The target is an RNA methyltransferase from a Candidatus Lokiarchaeota archaeon: MKVSLENFDLIITCPRFRERDASAEATYFLAEIGDEEVKVEPIGIPGLLYSKTKLGAFNVIEKLKDYIEDNLVFFEYTLRYIPIEIVVNSTIDNIVEVVDKLKDKIDEEETFRITIEKRHTHIDRNELIDEAAKCVKREVDLDNPDKIILIEIVGDKTGISIIEEGDIISIPILKREEEDIEEEDILPY

The starting antibody Fv, numbered sequentially along each chain: VH: EVQLVESGGGLVQPGGSLKLSCAASGFTSIVDYIHWVRQASGKGLEWVGRIGGKSYDYATAYAASMRGRLTISRDDSKNTAFLQMNSLKSDDTAMYYCVIEGSVYFYQWGQGTLVTVSS VL: DIVMTQSPLSLSVTPGEPASISCRSSQSLVIGPGIIFLEWYLQKPGQSPQPLIYLFRFRVSGVPDRFSGSGSGTDFTLKIIRVEAEDAGTYYCMQGVSEVYTFGQGTRLEIK

Modelled complex:
């Protein structure tokens, strides 16, 4: 059974079998940053939730980053918060059309990378990369891009964003970085 | 708006079996938990059990008083859940509701189907 | 199983007056900061139940702001600041923390 996803601006990931707990956690944190009426729902694919926020995708990411500075320890069930700009039906033609529409967010002198997450789809990754890259006409930098064309395929629906490296919140990465700092503080000598 | 329609209720003798159906319309897929809740006449609500969607491997849970007598199943291609009840007793007489849990609460309830267990 | 105990079991309120319904659980319903699987439902006469409050304090879409939920750990309260005739019915709290969900006994609210 597929989830009918008409529009969302946020994908939230969680461990398998924790979708309900993660939905409650994300609902709480989104309310804390100003969206008291948000709905966070499972997509129907293990470990994936979606939301359509009233704050907008990138504003949510900005406000969550600020909130996390003092509250990281309280994030127990959500793993990643992923901003989405446009949702289309999952076909190469539809995805490429959106990439073509959004490409002007990449300045002519900027570099880019395409990042694809595939879930429950027959879309060929290499074909999608080839077709999407044709319309962008900017320089590719796989290691240190200025912009990332994020393509999140979720069954019949695909979310697309033009993002920068830090626009995806990863709770595990943030907790690991905090632990590394604490270990350095405790060094002998 | 999603609508849930229960069916399969009726009169059954003690020791009998009955299979209830819950069909969803106006919603193209059921992705989370489907619950059964019952209410005896003039009494409170009693949670009976649930079945998770594919993301939960269709895991089930049942109220302690019901374990061993009930089986909840679902057919996602038909947007339908089922409650198989066996070894029915007179105190199983109740209105049976199916319920969809989404966004961490029971947001959509059916109108119920009446099960009467009597000689 | 987690036992949910409501009080009072019956309440009669004059229109425009406040109402308060208590629910107590036999063990903590907290799973994280501000994350408490405690819900409130209203069953109007002759109708199926409808949701009011989830995660102990959030109003379901379309629920009037005269309804509010509060509480901590094991003690929870549903308040109606000015009762209206349409609020008549039976109110249930429910926990969804354990694998086995349980309801309170219900509180019947009558409008004088």
């Amino acid at each position: 059974m597929k989830v009918s996803l008409e529009n969302f601006d946020l994908i939230i990931t969680c461990p398998r079998f924790r979708e309900r707990d993660a939905s409650a956690e994300a609902t709480y944190f989104l309310a804390e940053i100003g969206d008291e009426e948000v709905k966070v729902e499972p997509i129907g694919i293990p470990g994936l939730l979606y939301s359509k926020t009233k704050l907008g995708a990138f504003n949510v990411i900005e406000k969550l980053k600020d909130y996390i500075e003092d509250n990281l320890v309280f994030f127990e069930y959500t793993l990643r918060y992923i901003p989405i700009e446009i949702v289309v039906n999952s076909t190469i033609d539809n995805i490429v059309e959106v990439v073509d529409k959004l490409k002007d967010k990449i300045d002519e002198e900027e570099t880019f990378r395409i990042t694809i997450e595939k879930r429950h789809t027959h879309i060929d990754r290499n074909e999608l990369i080839d077709e999407a890259a044709k319309c962008v006409k900017r320089e590719v930098d796989l290691d240190n891009p200025d912009k990332i064309i994020l393509i999140e395929i979720v069954g019949d629906k695909t979310g697309i964003s033009i993002i920068e490296e830090g626009d995806i919140i990863s709770i595990p990465i943030l907790k690991r970085e905090e632990e590394d700092i604490e270990e350095e503080d405790i060094l002998p000598y | 708006e999603v609508q849930l329609v229960e069916s399969g209720g009726g009169l059954v003798q003690p020791g009998g079996s009955l299979k209830l159906s819950c069909a969803a319309s106006g919603f193209t897929s059921i992705v989370d938990y489907i619950h059964w809740v019952r209410q005896a006449s003039g009494k409170g609500l009693e949670w009976v059990g649930r079945i998770g969607g594919k993301s939960y491997d269709y895991a089930t849970a049942y109220a302690a008083s019901m374990r061993g007598r009930l089986t909840i199943s679902r057919d996602d291609s038909k947007n339908t859940a089922f409650l198989q009840m066996n070894s029915l007793k007179s105190d199983d007489t109740a209105m049976y509701y199916c319920v969809i849990e989404g966004s961490v609460y029971f947001y959509q309830w059916g109108q119920g189907t009446l099960v009467t267990v009597s000689s | 199983d987690i036992v949910m105990t409501q009080s009072p079991l019956s309440l009669s309120v004059t229109p425009g007056e406040p109402a308060s319904i208590s629910c107590r659980s036999s063990q903590s319903l907290v799973i994280g900061p501000g994350i408490i699987f405690l819900e409130w439902y209203l069953q109007k006469p002759g109708q199926s139940p409808q949701p009011l409050i989830y995660l102990f304090r959030f109003r379901v879409s379309g629920v009037p702001d005269r309804f509010s939920g509060s509480g901590s750990g094991t003690d929870f309260t549903l308040k109606i600041i000015r009762v209206e005739a349409e609020d008549a019915g039976t109110y249930y709290c429910m926990q969804g923390v354990s694998e086995v969900y349980t309801f309170g006994q219900g509180t019947r609210l009558e409008i004088k």

All structures and outcomes here are computed predictions, with no experimental check behind them.

The first design is light-chain I35W, in CDR-L1, where isoleucine rests against target Ala24 and Glu25. Introduced into the starting sequence, it produces a predicted loss in binding and is dropped. Tryptophan also reaches target Tyr28 and Tyr77, but light-chain Ile31 loses its contact with target Asp21 and its backbone hydrogen bond to Tyr77. The big ring probably displaces its own loop.

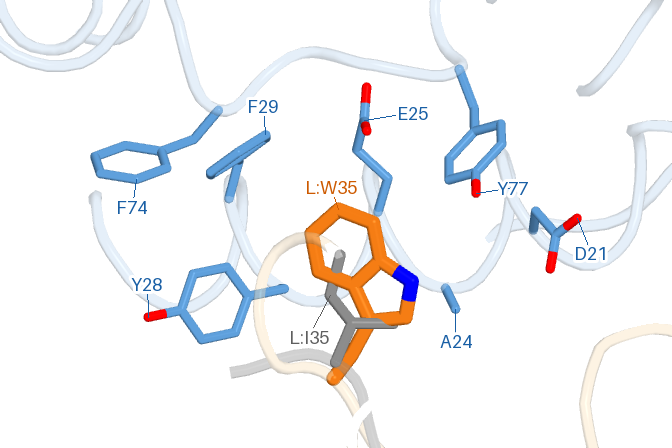
Light-chain I35W near target Ala24, Glu25, Tyr28 and Tyr77, with the old side chain gray, the new one orange and target residues blue. Each close-up shows one of several predicted models, with close polar atoms joined by dashes; the text follows the consensus of the predictions, so the two can differ.

Next comes heavy-chain V104T + light-chain F37S + light-chain L55M. All three original residues touch target Ala24; the first two also meet its Arg20, and the leucine its Thr27. This variant is modelled as a severely compromised binder and is discarded. No reliable bound structure emerges, so no single swap can be blamed, though disturbing one patch from three sides is a plausible cause.

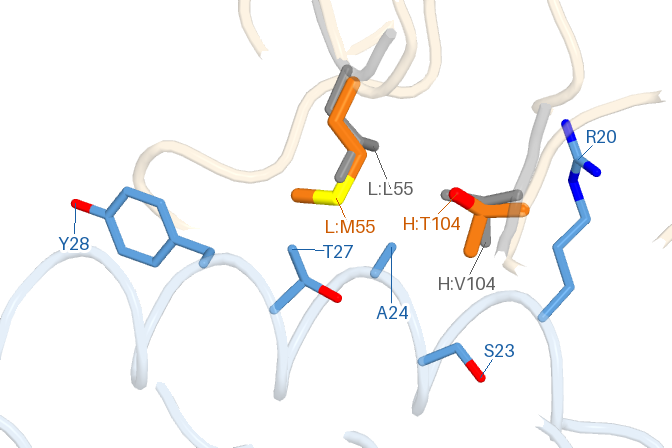
Heavy-chain V104T + light-chain L55M beside target Arg20, Ala24 and Thr27.

In heavy-chain I30Q + D32E + Y56F, Ile30 starts without a steady partner and Asp32 grazes target Pro42. Heavy-chain Tyr56 lies against target Phe17 and Glu19 and hydrogen-bonds to the Arg20 backbone. Relative to the parent sequence, the best so far, predicted binding deteriorates, so the parent stays. Heavy-chain Gln30 brushes target Lys2 and heavy-chain Glu32 bonds to the backbone of target Gly44, but phenylalanine lacks the hydroxyl for the Arg20 bond. That loss, with reduced packing nearby, may outweigh the gains.

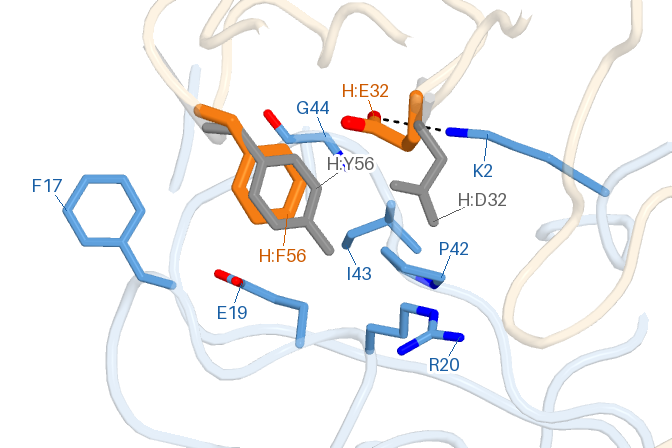
Heavy-chain Y56F + D32E with target Phe17, Glu19, Arg20, Pro42 and Gly44.

Now take heavy-chain S29I + heavy-chain Y56D + light-chain F58Y. The serine skims target Lys2 and Ser4, the tyrosine has the contacts just described, and the phenylalanine sits on target Ala31. On this prediction, the set would make binding much weaker, and it is not kept. The antibody cannot be placed with confidence. An aspartate near target Glu19 could be repelled, but that is a guess.

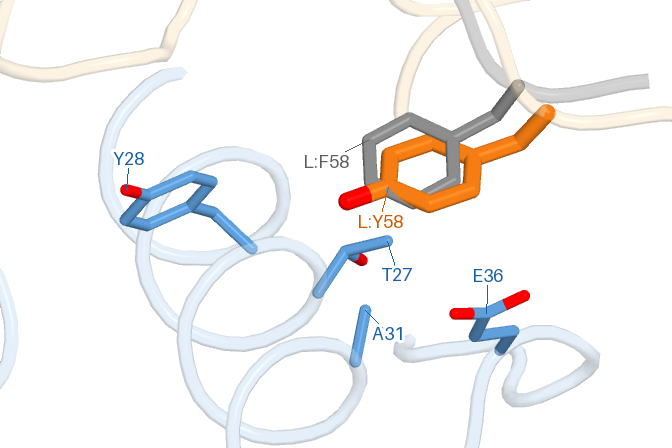
Light-chain F58Y near target Thr27, Tyr28 and Ala31.

Light-chain Y101D replaces a CDR-L3 tyrosine that hydrogen-bonds to target Arg20. After this swap, the computed affinity is far lower, so tyrosine stays. You might expect a salt bridge, but the aspartate finds no stable partner, and heavy-chain Tyr56 also loses its bond to the target's Arg20 backbone. Aspartate is probably too short to use its complementary charge.

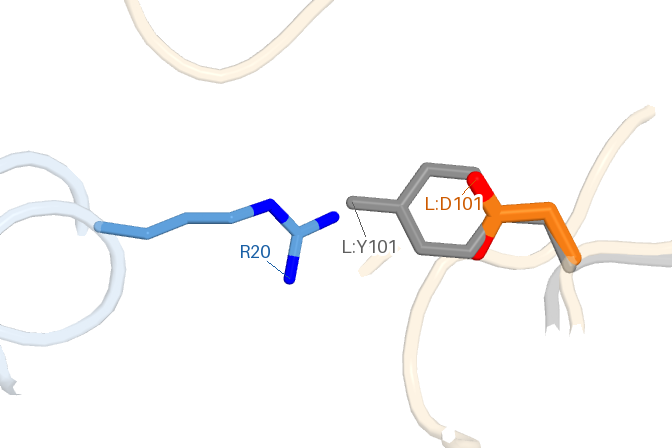
Light-chain Y101D and target Arg20.

Heavy-chain S55L changes a CDR-H2 serine in glancing contact with target Arg16, Phe17, Glu19 and Gly44 through Pro46. With it, the modelled hold on the target is essentially unchanged, and the parent sequence stands. Leucine settles against target Glu19, Ile45 and Pro46, while heavy-chain Tyr56 loses its bond to target Arg20. The two effects may cancel.

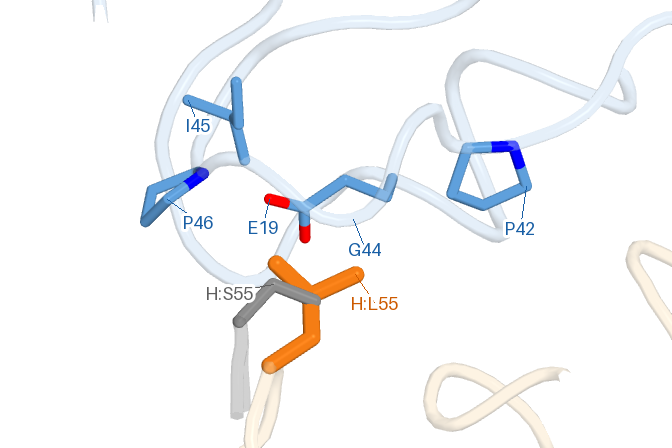
Heavy-chain S55L beside target Glu19, Ile45 and Pro46.

The next design is light-chain G34R + F37Y + G96S. In CDR-L1, Gly34 grazes target Tyr28 and Phe37 covers target Arg20 and Ala24; in CDR-L3, the Gly96 backbone bonds to that arginine. Introduced into the parent sequence, the trio produces a predicted gain in binding and is carried forward.

Light-chain Tyr37 keeps the ring's packing and adds a hydrogen bond to target Asp21. Light-chain Ser96 supplements the backbone bond to target Arg20 with one from its side chain, and light-chain Arg34 bonds to target Tyr67 while leaning on Phe74. Adding polar partners while preserving these positions' existing contacts likely helps, although the credit cannot be divided.

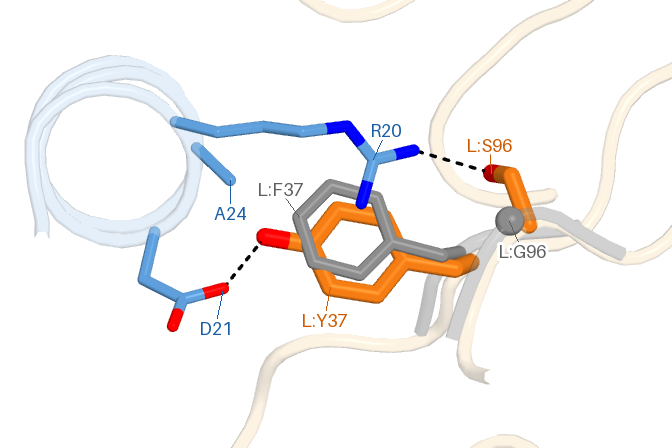
Light-chain F37Y + G96S with target Arg20, Asp21 and Ala24.

On that background comes heavy-chain Y33R + light-chain F58Y + light-chain S96L. The tyrosine only brushes target Arg20, the serine bonds to it, and the phenylalanine now spans target Thr27, Tyr28 and Ala31. The variant behaves in prediction as a badly compromised binder and is dropped. Heavy-chain Arg33 puts positive charge beside target Arg20, light-chain Leu96 keeps only the backbone bond, and light-chain Tyr58 retains only target Ala31. Repulsion, a missing hydroxyl and poorer packing could each contribute.

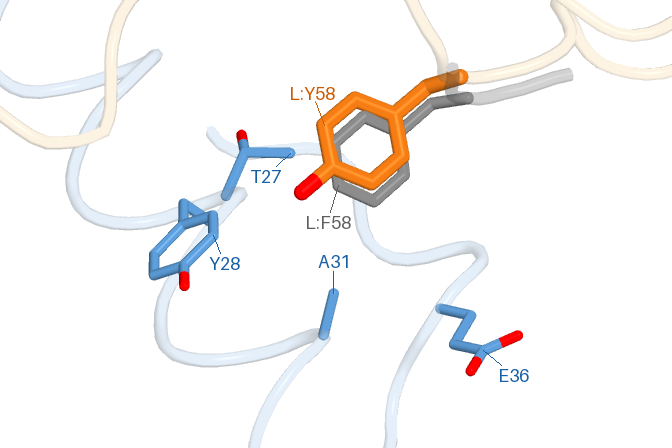
Light-chain F58Y alongside target Thr27, Tyr28, Ala31 and Glu36.

Heavy-chain S55L is tried on the current parent sequence, where the serine still skims the target around Glu19 and Pro46. Relative to that parent, predicted binding persists about unchanged, and serine is retained. Leucine packs against both residues, but heavy-chain Asp32, Tyr56 and Val104 each give up a contact, which suggests another even trade.

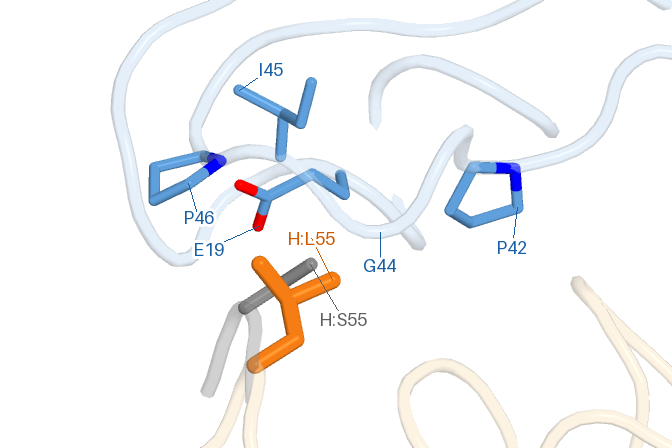
Heavy-chain S55L near target Glu19, Gly44 and Pro46.

Light-chain L55Y alters a CDR-L2 leucine nestled among target Ala24, Thr27 and Tyr28, with its backbone bonded to Tyr28. On this prediction, the swap would make binding far weaker, so leucine stays. Tyrosine bonds to the backbone of target Ala24 but loses Tyr28 altogether, and heavy-chain contacts with target Arg20 and Pro42 slip. The ring seems too long for this spot on the helix.

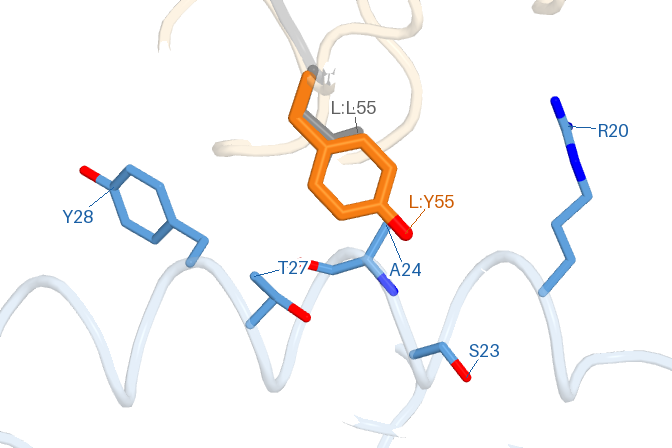
Light-chain L55Y against target Ala24, Thr27 and Tyr28.

Light-chain I31H replaces a CDR-L1 isoleucine that leans on target Tyr77. After the swap, the predicted affinity is higher, and histidine joins the parent sequence. It preserves the packing and adds hydrogen bonds to target Asp21 and Tyr77, with nothing lost elsewhere. A compact ring with polar nitrogens apparently suits this carboxylate and hydroxyl better than plain hydrocarbon does.

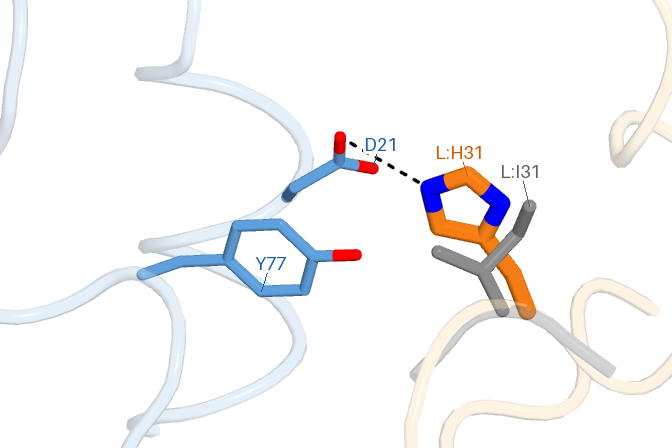
Light-chain I31H with target Asp21 and Tyr77.

Heavy-chain S55L comes up in this background too, with the serine now resting on target Ile45 and Pro46. With leucine, the computed hold is about the same, so it is not adopted. It exchanges target Ile45 for Glu19, and heavy-chain Asp32 leaves target Pro42. Extra bulk here seems merely to redistribute contacts.

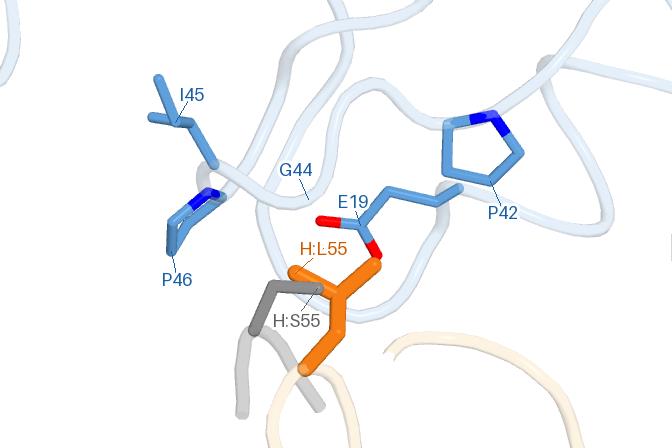
Heavy-chain S55L among target Glu19, Pro42, Ile45 and Pro46.

Consider light-chain I35F + Y37N + Y54S. Light-chain Ile35 touches target Asp21, Ala24, Glu25, Tyr28 and Tyr77; light-chain Tyr37 covers target Arg20 and Ala24 and bonds to Asp21; framework Tyr54 grazes target Thr27 and Val38. Introduced into the parent sequence, these swaps produce a large predicted loss in binding and are rejected. The asparagine hardly reaches the target, the serine has no steady contact, and the phenylalanine misses target Asp21. Light-chain His31 also lets go of target Tyr77. Losing the ring at light-chain 37 is a reasonable suspect, though it is not isolated.

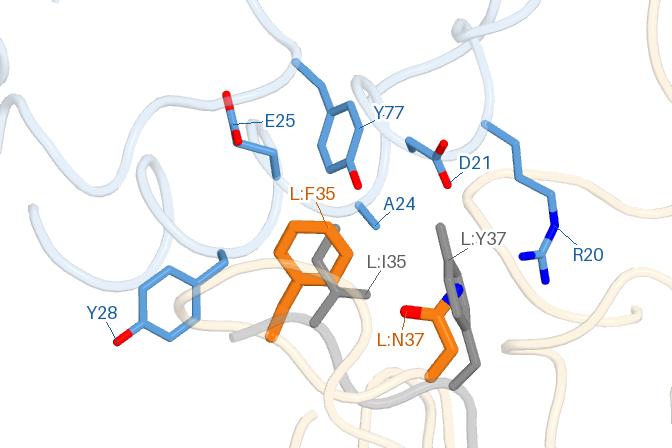
Light-chain I35F + Y37N with target Arg20, Asp21, Ala24 and Tyr77.

Light-chain V60A trims a CDR-L2 valine that has no consistent target contact. The variant is modelled as an improved binder and becomes the parent sequence. Alanine itself only brushes target Lys39, but heavy-chain Tyr105 and light-chain Tyr54 now pack against that lysine, and the heavy-chain Ser55 backbone bonds to target Arg16. Alanine's own contact does not explain the gain; perhaps a smaller side chain lets its neighbours settle closer.

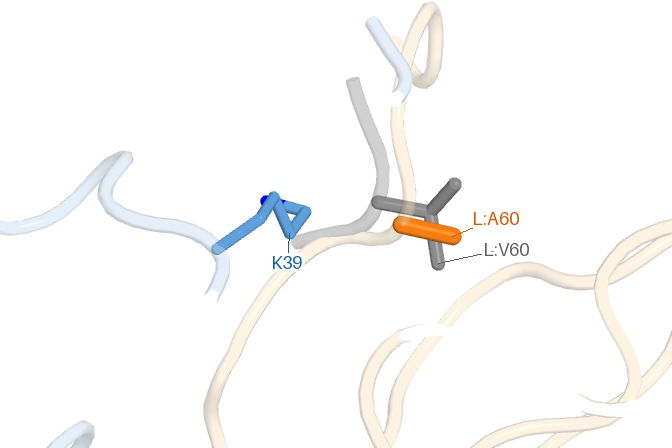
Light-chain V60A and target Lys39.

Next is heavy-chain D57I + light-chain I36F + light-chain L55V. The aspartate forms a salt bridge with target Arg16 and touches Phe17. Both light-chain residues bond through their backbones to target Tyr28, and the leucine also fills its helical niche. Relative to the parent sequence, predicted binding deteriorates sharply, and none is kept. The salt bridge and both backbone bonds disappear, while valine scarcely reaches target Ala24. Weakening two separate anchors probably explains the size of the drop.

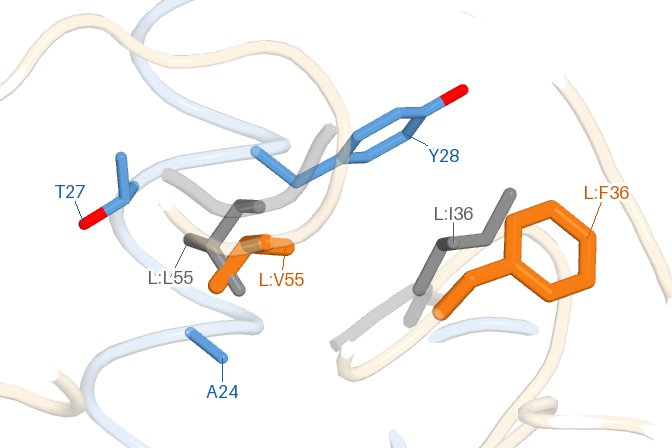
Light-chain L55V + I36F near target Ala24, Thr27 and Tyr28.

Light-chain I35L + Y37S + Y54K revisits the two CDR-L1 residues gathered around target Asp21 and Ala24, plus the framework tyrosine now lying on target Lys39. On this prediction, the combination would make binding much weaker, so the parent sequence stands. The new lysine bonds to the backbones of target Glu36 and Val38, but leucine misses target Asp21 and serine makes no lasting contact. Heavy-chain Asp57 also loses its salt bridge. Again, the missing ring at light-chain 37 may matter, with the same caveat.

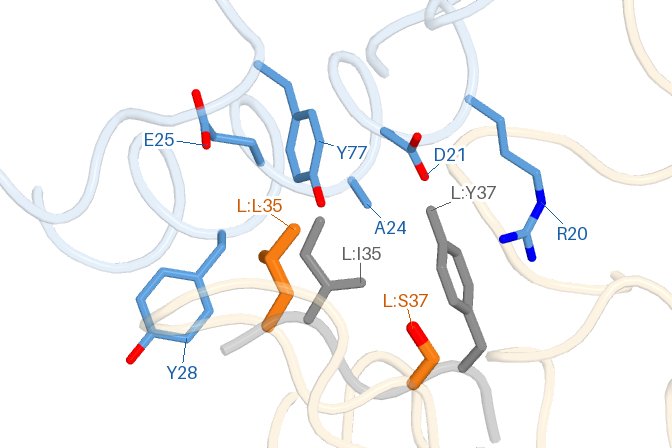
Light-chain I35L + Y37S beside target Arg20, Asp21, Ala24 and Tyr28.

Light-chain F58D replaces the CDR-L2 ring lying across target Thr27, Tyr28 and Ala31. With it, the predicted hold on the target loosens greatly, and phenylalanine stays. Aspartate only grazes target Thr27, and a salt bridge gained between light-chain Arg57 and target Glu32 does not compensate. A short, charged side chain is likely a poor cover for this uncharged surface.

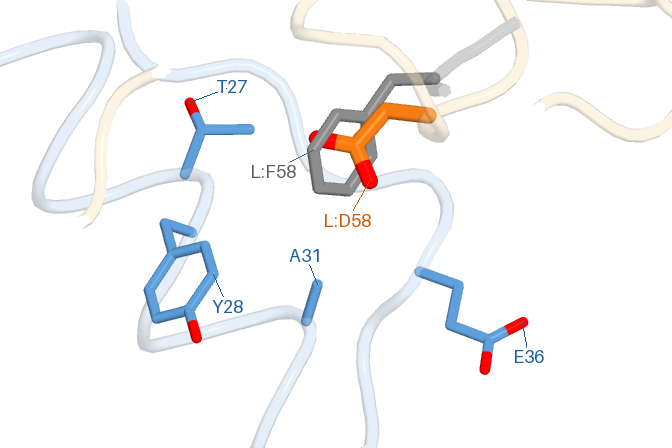
Light-chain F58D with target Thr27, Tyr28 and Ala31.

The best design overall carries light-chain I31H + G34R + F37Y + V60A + G96S. Its interface is confidently modelled, and it is predicted to bind far better than the start: VH: EVQLVESGGGLVQPGGSLKLSCAASGFTSIVDYIHWVRQASGKGLEWVGRIGGKSYDYATAYAASMRGRLTISRDDSKNTAFLQMNSLKSDDTAMYYCVIEGSVYFYQWGQGTLVTVSS VL: DIVMTQSPLSLSVTPGEPASISCRSSQSLVHGPRIIYLEWYLQKPGQSPQPLIYLFRFRASGVPDRFSGSGSGTDFTLKIIRVEAEDAGTYYCMQSVSEVYTFGQGTRLEIK

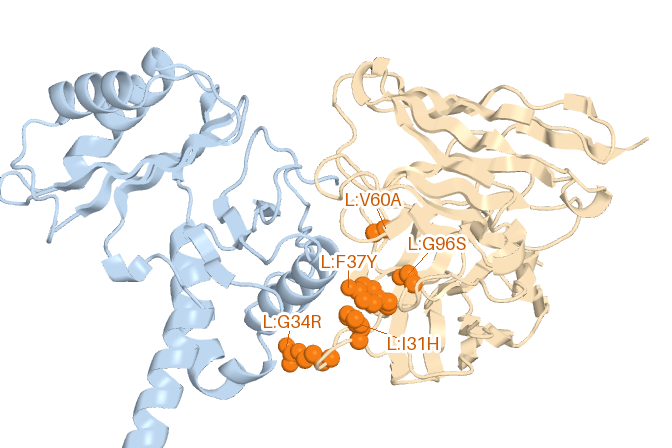
The whole final complex, with the target pale blue, the binder pale orange and side chains that differ from the start as orange spheres.

For this target, the predictions favor close packing along the helix from Arg20 to Ala31, with polar partners around Arg20 and Asp21. Target Arg20 takes a salt bridge from heavy-chain Glu101 and hydrogen bonds from light-chain Ser96 and Tyr101. Target Asp21 is served by polar rings, light-chain His31 and Tyr37, and the histidine also engages target Tyr77. Remember that light-chain Arg34, Tyr37 and Ser96 show their benefit only as a group.

Along the helix, the preferred light-chain side chains are hydrophobic and closely sized: Ile35, Leu55 and Phe58. At the edges, the predictions favor a small residue at light-chain 60 and, less certainly, an acid at heavy-chain 57 facing target Arg16. Heavy-chain 55 accepts serine or leucine about equally.

They disfavor bulky aromatics at light-chain 35 and 55 and aspartate in place of the rings at light-chain 58 and 101. Combined swaps also warn against small side chains at light-chain 37 and extra positive charge beside target Arg20. Judge any new contact by what it costs elsewhere in the interface.